Editing a minibinder against a Cuscuta europaea protein

The target was the retrotransposon Copia-like N-terminal domain-containing protein from Cuscuta europaea.

Target sequence: MTSNIIFPLNPTEDPSSPYYLHPSDHAGLRIISETLTGENFNAWKKSVTMAFSVKNKMGFLVASIAQPKSEDSVAYSVWYRINALILSWLIYSISPEICSTFLYFTSTKDLWDEIHLCYGKSDGPPCFASKNPLGNIP

Starting binder sequence: SLSAEEVFKIVEELRKKYGLADFIRALHLLRINFAAYYGGGESEKEALVKALENAIEIIEEIDLESEEDKKAKEELLKILRELKEAVAQ

Folding the sequences together gives this model.
């Protein structure tokens, strides 16, 4: 404390903060070594978890870091950029053949949860199955 | 000097014209990456140029076997490079 005049007051400037982006962290990177094919969910999940833990971004994925309510706030701008970046990384890790059902998610948490619903239990294409089981009850 | 709205109208037409899943994903990533740059405070022009560069790089790295697909790749790249130039003016 004694030698520092300036404290890191902005979490985007604090390397220990989940809001910090290293200069090498940009869109278009392939940081996840596994590509999701529908038959390798557990391997893919481990690869994503490892990559996002290294980048200190797991909180956005599991929503321990919440989306700010006001789109006009500075906090929303910071969250939005990180969410878009992480979404780009996740989408790029999904094989093109199955990616079409996941393209329109705007929240990384929602995408992560949906992939778990589709593939987290067994192999195959469970995504065509209804996500609303109560909607089929007469 | 094309606006984001004009660019994404063209990108949507390209998404419909080129049916390969690799191209569709790359074109969708273009939209996501634009949102990341623009939401991060870059100007609309700067965000479009960077997102187009990202999409071009992604598509350039796709390995394709059929000559028809290779031709489609080169056509798509040409269009995206022309869009990038038009936005940059």
């Amino acid at each position: 404390m004694t030698s520092n005049i300036i404290f890191p007051l902005n979490p985007t400037e604090d390397p220990s903060s989940p809001y910090y982006l290293h200069p090498s962290d940009h869109a278009g990177l392939r940081i996840i070594s596994e590509t999701l094919t529908g038959e390798n969910f557990n391997a893919w999940k481990k690869s994503v978890t490892m990559a996002f833990s290294v980048k200190n971004k797991m909180g956005f994925l599991v929503a321990s870091i919440a989306q700010p309510k006001s789109e006009d706030s500075v906090a929303y701008s910071v969250w939005y950029r990180i969410n878009a970046l992480i979404l780009s990384w996740l989408i790029y890790s999904i094989s093109p053949e199955i990616c079409s059902t996941f393209l329109y998610f705007t929240s990384t948490k929602d995408l992560w949860d949906e992939i778990h619903l589709c593939y987290g239990k067994s192999d195959g294409p469970p995504c065509f199955a209804s996500k609303n089981p109560l909607g089929n009850i007469p | 000097s094309l606006s984001a709205e004009e660019v994404f109208k063209i990108v949507e037409e390209l998404r419909k014209k080129y049916g390969l899943a690799d191209f569709i994903r790359a074109l969708h990533l273009l939209r996501i990456n634009f949102a990341a740059y623009y939401g991060g405070g870059e100007s609309e022009k700067e965000a479009l140029v960077k997102a187009l560069e990202n999409a071009i790089e992604i598509i350039e790295e796709i390995d394709l076997e059929s000559e028809e697909d290779k031709k489609a790749k080169e056509e798509l790249l040409k269009i995206l490079r022309e869009l990038k130039e038009a936005v940059a003016q």

Every structure and outcome described here was predicted by computation, and none was measured.

Trial 1 made the edits A21->P and G39->A in the binder's second helix. A21 had rested on target P96, while G39 had only grazed target S77 and Y80. The pair was predicted to improve binding, and this variant became the parent sequence. P21 stayed on P96, and A39 packed against target Y80 and R81. The added methyl probably filled a small gap and steadied the helix, although neither edit was tested alone.

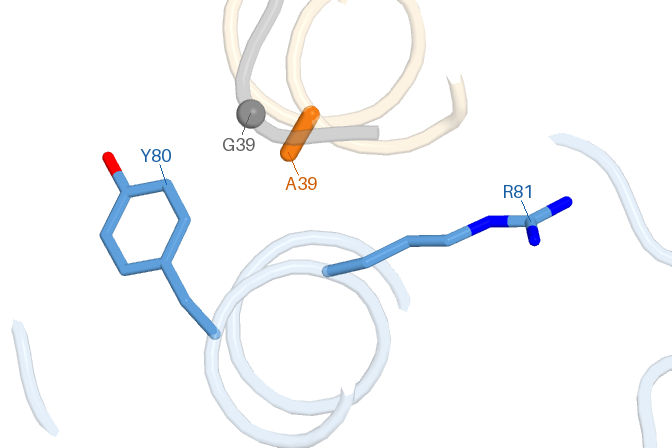
G39->A beside target Y80 and R81, with the old side chain in gray, the new one in orange and target residues in blue. Only one of the repeated predictions is pictured each time, with dashes for its possible hydrogen bonds; some don't hold up in repeat predictions, and the text doesn't count them.

Trial 2 combined I32->P and N33->H in the middle of that helix. I32 had packed against target L87 and S88, and N33 had touched target A27 and hydrogen-bonded to S88. Predicted affinity decreased, and the edits were dropped. The binder shifted, placing P32 against target L87 and T106 and bonding H33 to the backbone of target A84. Proline may have distorted the helix, and the lost bond to S88 may have added to the cost.

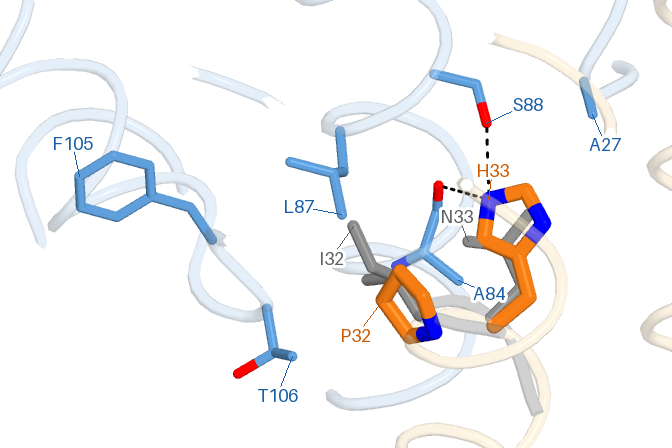
I32->P and N33->H near target A27, A84, L87, S88 and T106, with the earlier binder superimposed.

Trial 3 paired Y37->F with N54->L in the third helix. Y37 had lain against target A27 and hydrogen-bonded to its backbone, and N54 had touched target G28. Predicted affinity was essentially unchanged, so the parent sequence stayed. F37 kept the packing without the bond, and L54 touched both A27 and G28. Either the hydroxyl mattered little or the leucine made up for it.

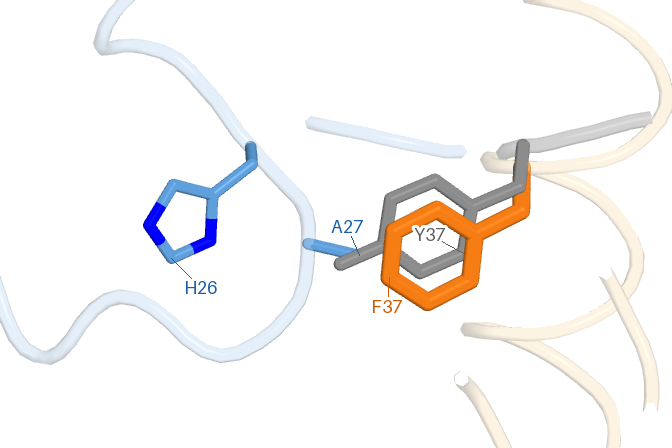
Y37->F beside target H26 and A27.

Trial 4 introduced L29->Q and A36->G, both in the second helix. L29 had sat among target S88, I91 and Y92, and A36 against target A84. The result was a large predicted loss, and neither edit was kept. The binder could no longer be placed reliably on the target. A polar amide probably suited the largely hydrophobic patch poorly, while glycine removed a packing methyl and may have loosened the helix.

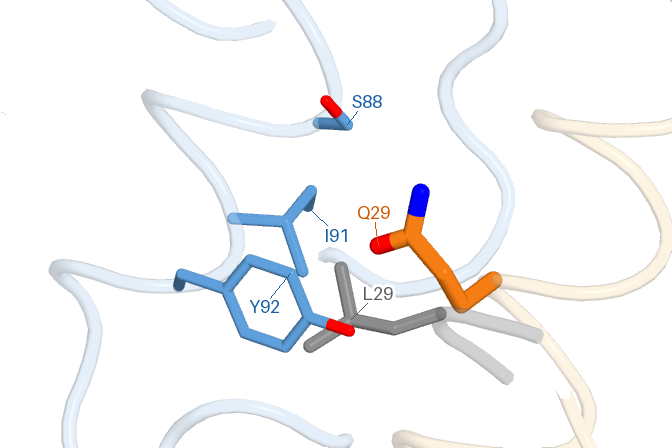
L29->Q with target S88, I91 and Y92.

Trial 5 tested D22->S and A35->N, toward opposite ends of the second helix. D22 had touched target P96 close to the negatively charged target E97, and A35 had brushed target Y80 and A84. Predicted affinity increased, and both edits entered the parent sequence. S22 kept the P96 contact, N35 remained at the fringe, and binder I32 gained contact with target I91. Relief of the repulsion from E97 was a plausible cause, though the serine was not tested separately.

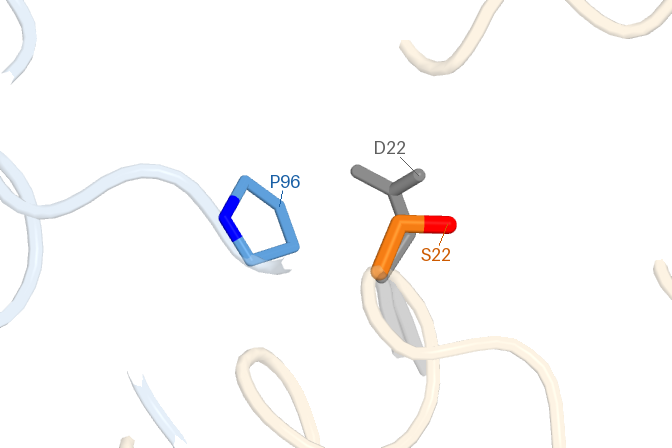
D22->S next to target P96.

Trial 6 made L29->F and A36->P. In the parent sequence, L29 had contacted target I91 and Y92, and A36 had contacted target A84. The edits were predicted to impair binding severely and were discarded. No dependable model of the complex emerged. The aromatic ring may have been too bulky for the leucine's space, and proline, which lacks a backbone amide hydrogen, may have broken the helix.

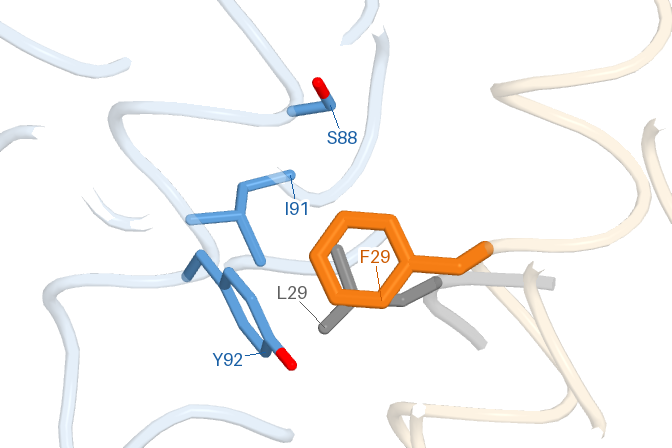
L29->F with target S88, I91 and Y92.

Trial 7 brought together R25->A and A39->Q. R25, early in the second helix, had hydrogen-bonded to the backbone of target Y92 and I94 and lain along Y92, P96 and C99. A39 had touched target Y80 and R81. Predicted affinity fell sharply, and the parent sequence was retained. The variant's placement was too uncertain to assign contacts. An alanine side chain could not have replaced the arginine's bonds, and glutamine may have crowded position 39.

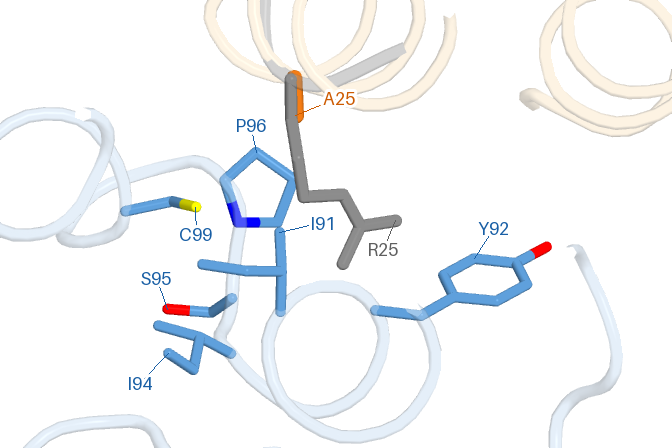
R25->A overlaid on the earlier pose, near target Y92, I94, P96 and C99.

Trial 8 applied I32->T and, in the third helix, I58->T. I32 had packed against target L87, S88 and I91, and I58 against target Y92. This gave a predicted loss and was not carried forward. T32 kept L87 and S88 but lost I91, while T58 still touched Y92. Binder Y37 also lost its bond to target A27. The smaller, more polar threonines probably covered the hydrophobic surface less well, outweighing gains that included a salt bridge from binder E61 to target R30.

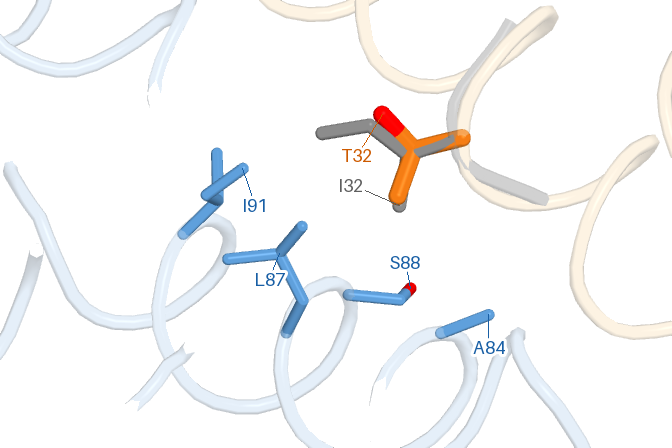
I32->T among target A84, L87, S88 and I91.

Trial 9 tested S22->W with R25->H. Both old residues had touched target P96, and R25 had also reached target C99 and bonded to the backbone of Y92 and I94. A large predicted loss followed, and the pair was set aside. The modelling found no convincing bound arrangement. Histidine was probably unable to reproduce the arginine's hydrogen bonds, and tryptophan may have been too large beside P96.

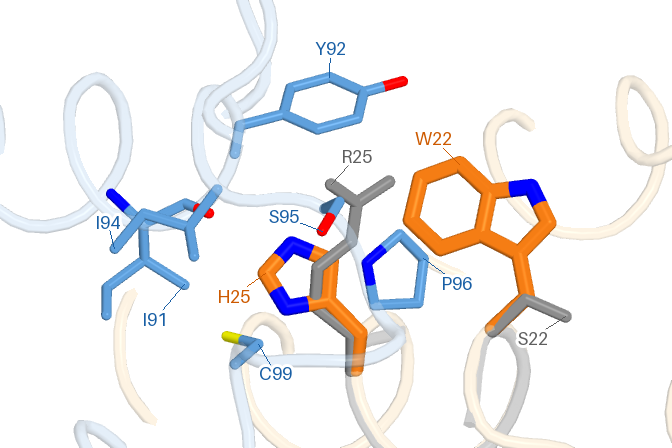
S22->W and R25->H overlaid on the earlier pose, near target Y92, I94, P96 and C99.

Trial 10 made I32->Y and Y37->I. I32 had sat against target L87, S88 and I91, and Y37 had both touched and bonded to target A27. Predicted affinity decreased greatly, leaving the parent sequence in place. Y32 kept L87 and bonded to the backbone of target L103 and F105, but gave up S88 and I91. I37 made no lasting contact. The new bonds, including one from binder N35 to target Y80, apparently did not repay the packing lost at both positions.

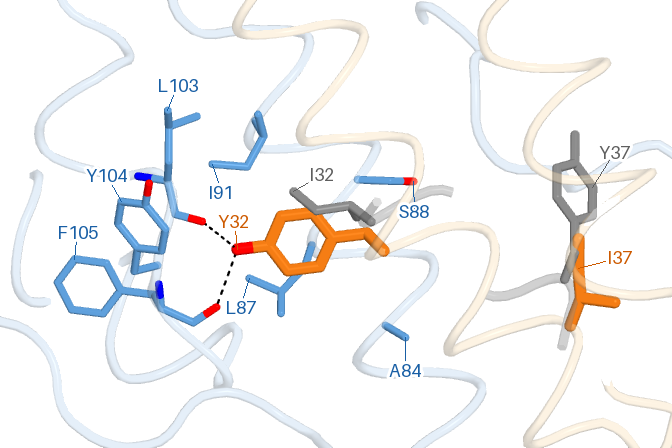
I32->Y and Y37->I with target L87, S88, I91, L103 and F105.

Trial 11 combined Y37->M and G40->K at the far end of the second helix. Y37 had held its ring and hydroxyl against target A27, and G40 had just reached target R81. The pair was predicted to impair binding strongly and was dropped. No trustworthy contacts could be read from the model. Methionine may have been a poor substitute for the flat ring, and lysine would have brought a positive charge close to R81.

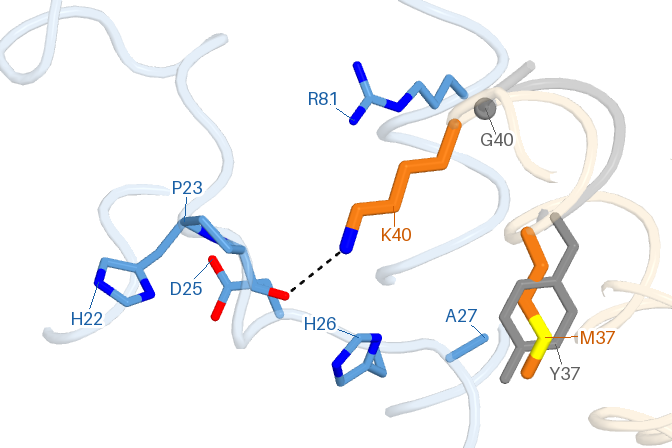
Y37->M and G40->K near target H26, A27 and R81.

Trial 12 paired A36->V with L64->F. A36 had touched target A84, whereas L64, in a binder loop, had no persistent target contact. There was a predicted gain, and both edits joined the parent sequence. V36 reached target A27 and L85 as well as A84, and F64 stayed out of the interface. Binder N35 now packed against and bonded to target Y80, although binder I32 lost target I91. Valine probably filled its hydrophobic site more fully, but an indirect effect of F64 could not be excluded.

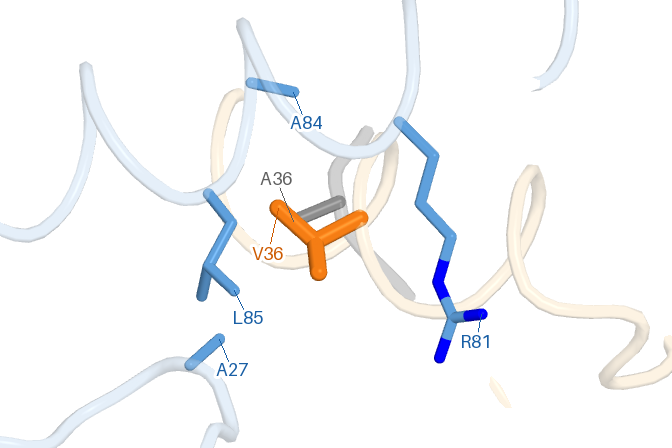
A36->V among target A27, R81, A84 and L85.

Trial 13 introduced R25->Q and I58->Q. R25 had bonded to the backbone of target Y92 and I94, with its positive charge near target R30, and I58 had leaned on Y92. Predicted affinity increased, and the variant became the parent sequence. Q25 bonded to the backbone of target I91 and I94 and kept the packing against P96 and C99, while Q58 remained on Y92. Glutamine at 25 plausibly preserved backbone bonding without the repulsion from R30, though the share due to Q58 was unknown.

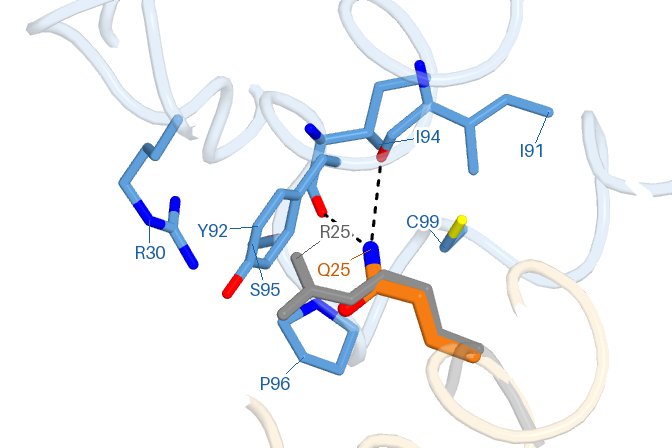
R25->Q with target R30, I91, Y92, I94, P96 and C99.

Trial 14 tested Q25->N and H28->Y. Q25 had bonded to the backbone of target I91 and I94. H28, a helical turn away, had bonded to the backbone of target L103 and touched L103 and Y104. The predicted loss was large, and the edits were rejected. The binder had no well-defined position on the target. Asparagine, a methylene shorter than glutamine, may have fallen short of the backbone, and tyrosine probably could not match the histidine's bonding geometry.

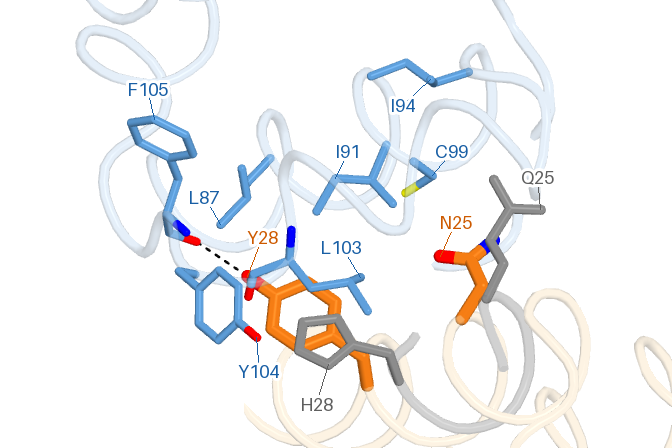
Q25->N and H28->Y near target I91, I94, L103 and Y104.

Trial 15 made R31->Y and G40->Q in the second helix. R31 had formed no stable contact with the target, and G40 had skimmed target R81. These edits were predicted to impair binding and were not kept. Y31 likewise found no partner, Q40 only brushed target L21, R81 and L85, and binder N35 lost its packing against target Y80. The contacts explained little, though glycine may have suited the end of the helix better.

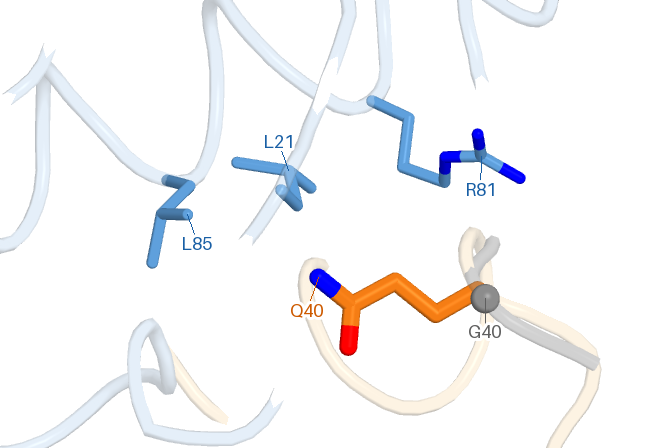
G40->Q beside target L21, R81 and L85.

Trial 16 combined Q25->M with G40->A. Q25 had bonded to the backbone of target I91 and I94 while touching P96 and C99, and G40 had lain at the edge of target R81. Predicted affinity dropped steeply, so the parent sequence stood. M25 packed against target Y92, P96 and C99 without hydrogen bonds, and A40 packed against R81. This suggested that packing could not replace the polar bonds at 25, although losing the glycine may also have contributed.

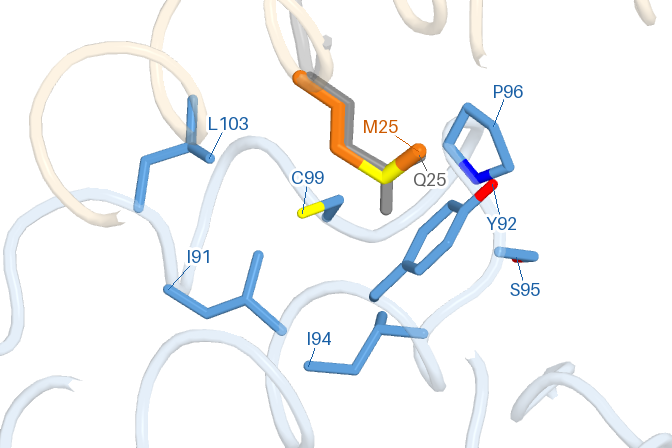
Q25->M with target I91, Y92, I94, P96 and C99.

Trial 17 applied R15->F, in the first helix, and R31->W. R15 had lightly touched target Y104, and R31 had no consistent partner on the target. The outcome was a large predicted loss, and both edits were discarded. F15 made no steady contact, and W31 reached target I137. Binder N33 gained a bond to target Y92 and binder E61 a salt bridge to target R30, but binder H28 lost its bond to target L103 and binder N54 left target G28. The bulky rings may have disturbed how the binder was seated.

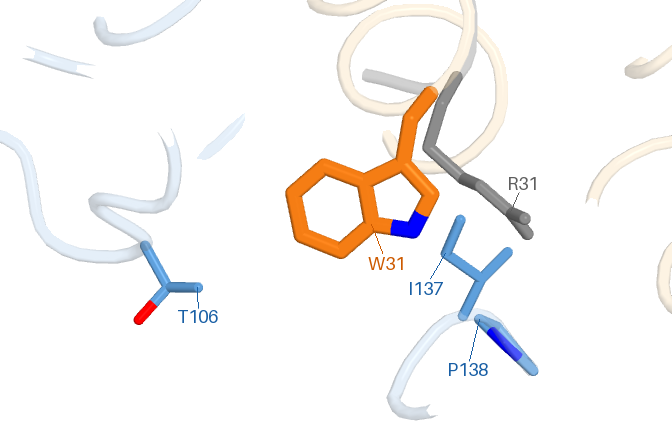
R31->W near target T106, I137 and P138.

Trial 18 changed neighbouring residues with A39->E and G40->P. A39 had rested against target Y80 and R81, and G40 had grazed R81. Binding was predicted to be greatly impaired, and the parent sequence was kept. The complex could not be modelled with confidence. Glutamate might in principle have paired with R81, but it may have been too large for the site, and proline probably strained the end of the helix.

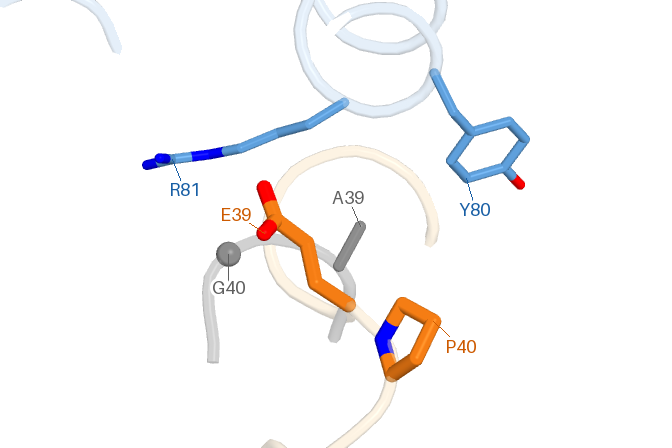
A39->E and G40->P overlaid on the earlier pose, beside target Y80 and R81.

Trial 19 tested L29->K and E61->K. L29 had nestled against target S88, I91 and Y92, and E61, in the third helix, had made slight contact with Y92. Predicted affinity decreased sharply, and neither edit was adopted. No reliable bound structure was obtained. Lysine at 29 probably put a charge into a hydrophobic site, and lysine at 61 may have repelled target R30, which E61 had paired with in some variants.

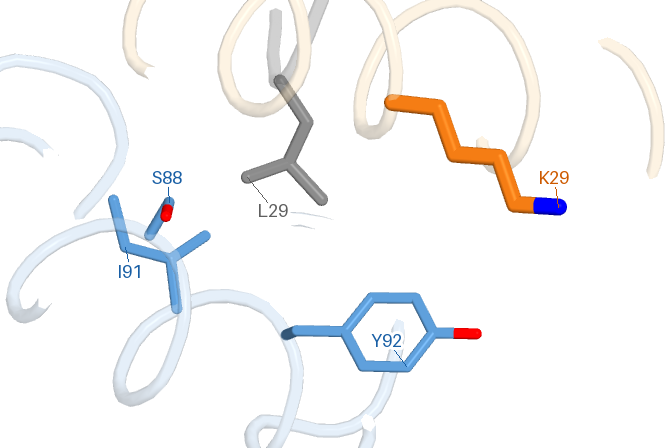
L29->K with target S88, I91 and Y92.

The best design overall was the parent sequence established in trial 13. It carried A21->P, D22->S, R25->Q, A35->N, A36->V, G39->A, I58->Q and L64->F. Its interface was modelled with confidence, and its predicted gain over the starting design was large.

Final binder sequence: SLSAEEVFKIVEELRKKYGLPSFIQALHLLRINFNVYYAGGESEKEALVKALENAIEQIEEIDFESEEDKKAKEELLKILRELKEAVAQ

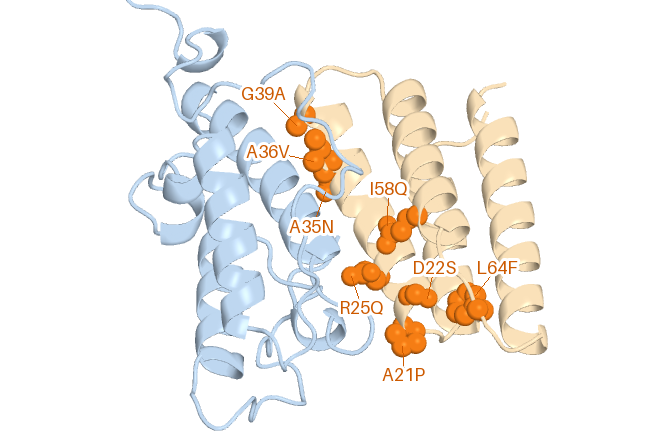
The final complex, with the target in pale blue, the binder in pale orange and side chains that differ from the start as orange spheres.

The predictions favored a binder that laid one continuous helix along target Y80 to Y92, with medium-sized aliphatic side chains at its centre. Binder L29 met target S88, I91 and Y92, I32 met target L87 and S88, and V36 met target A27, A84 and L85. Toward the end of the helix, they favored an aromatic ring at 37 against target A27, a small alanine at 39 against target Y80 and R81, and glycine at 40. Binder N54 and Q58 added contacts from the third helix to target G28 and Y92.

Around this core, the predictions favored neutral polar side chains of suitable reach: binder Q25 bonding to the backbone of target I91 and I94, H28 to the backbone of target L103, N33 to target S88 and N35 to target Y80. Binder P21 and S22 offered compact, uncharged surfaces to target P96.

The predictions disfavored like charges near target E97 and R30, prolines from position 32 to the helix end, and polar, charged or aromatic replacements at 29 and 32. They also disfavored short or nonpolar side chains at 25 and aromatic ones at 31. Because every trial carried two edits, these preferences for single positions remained inferences.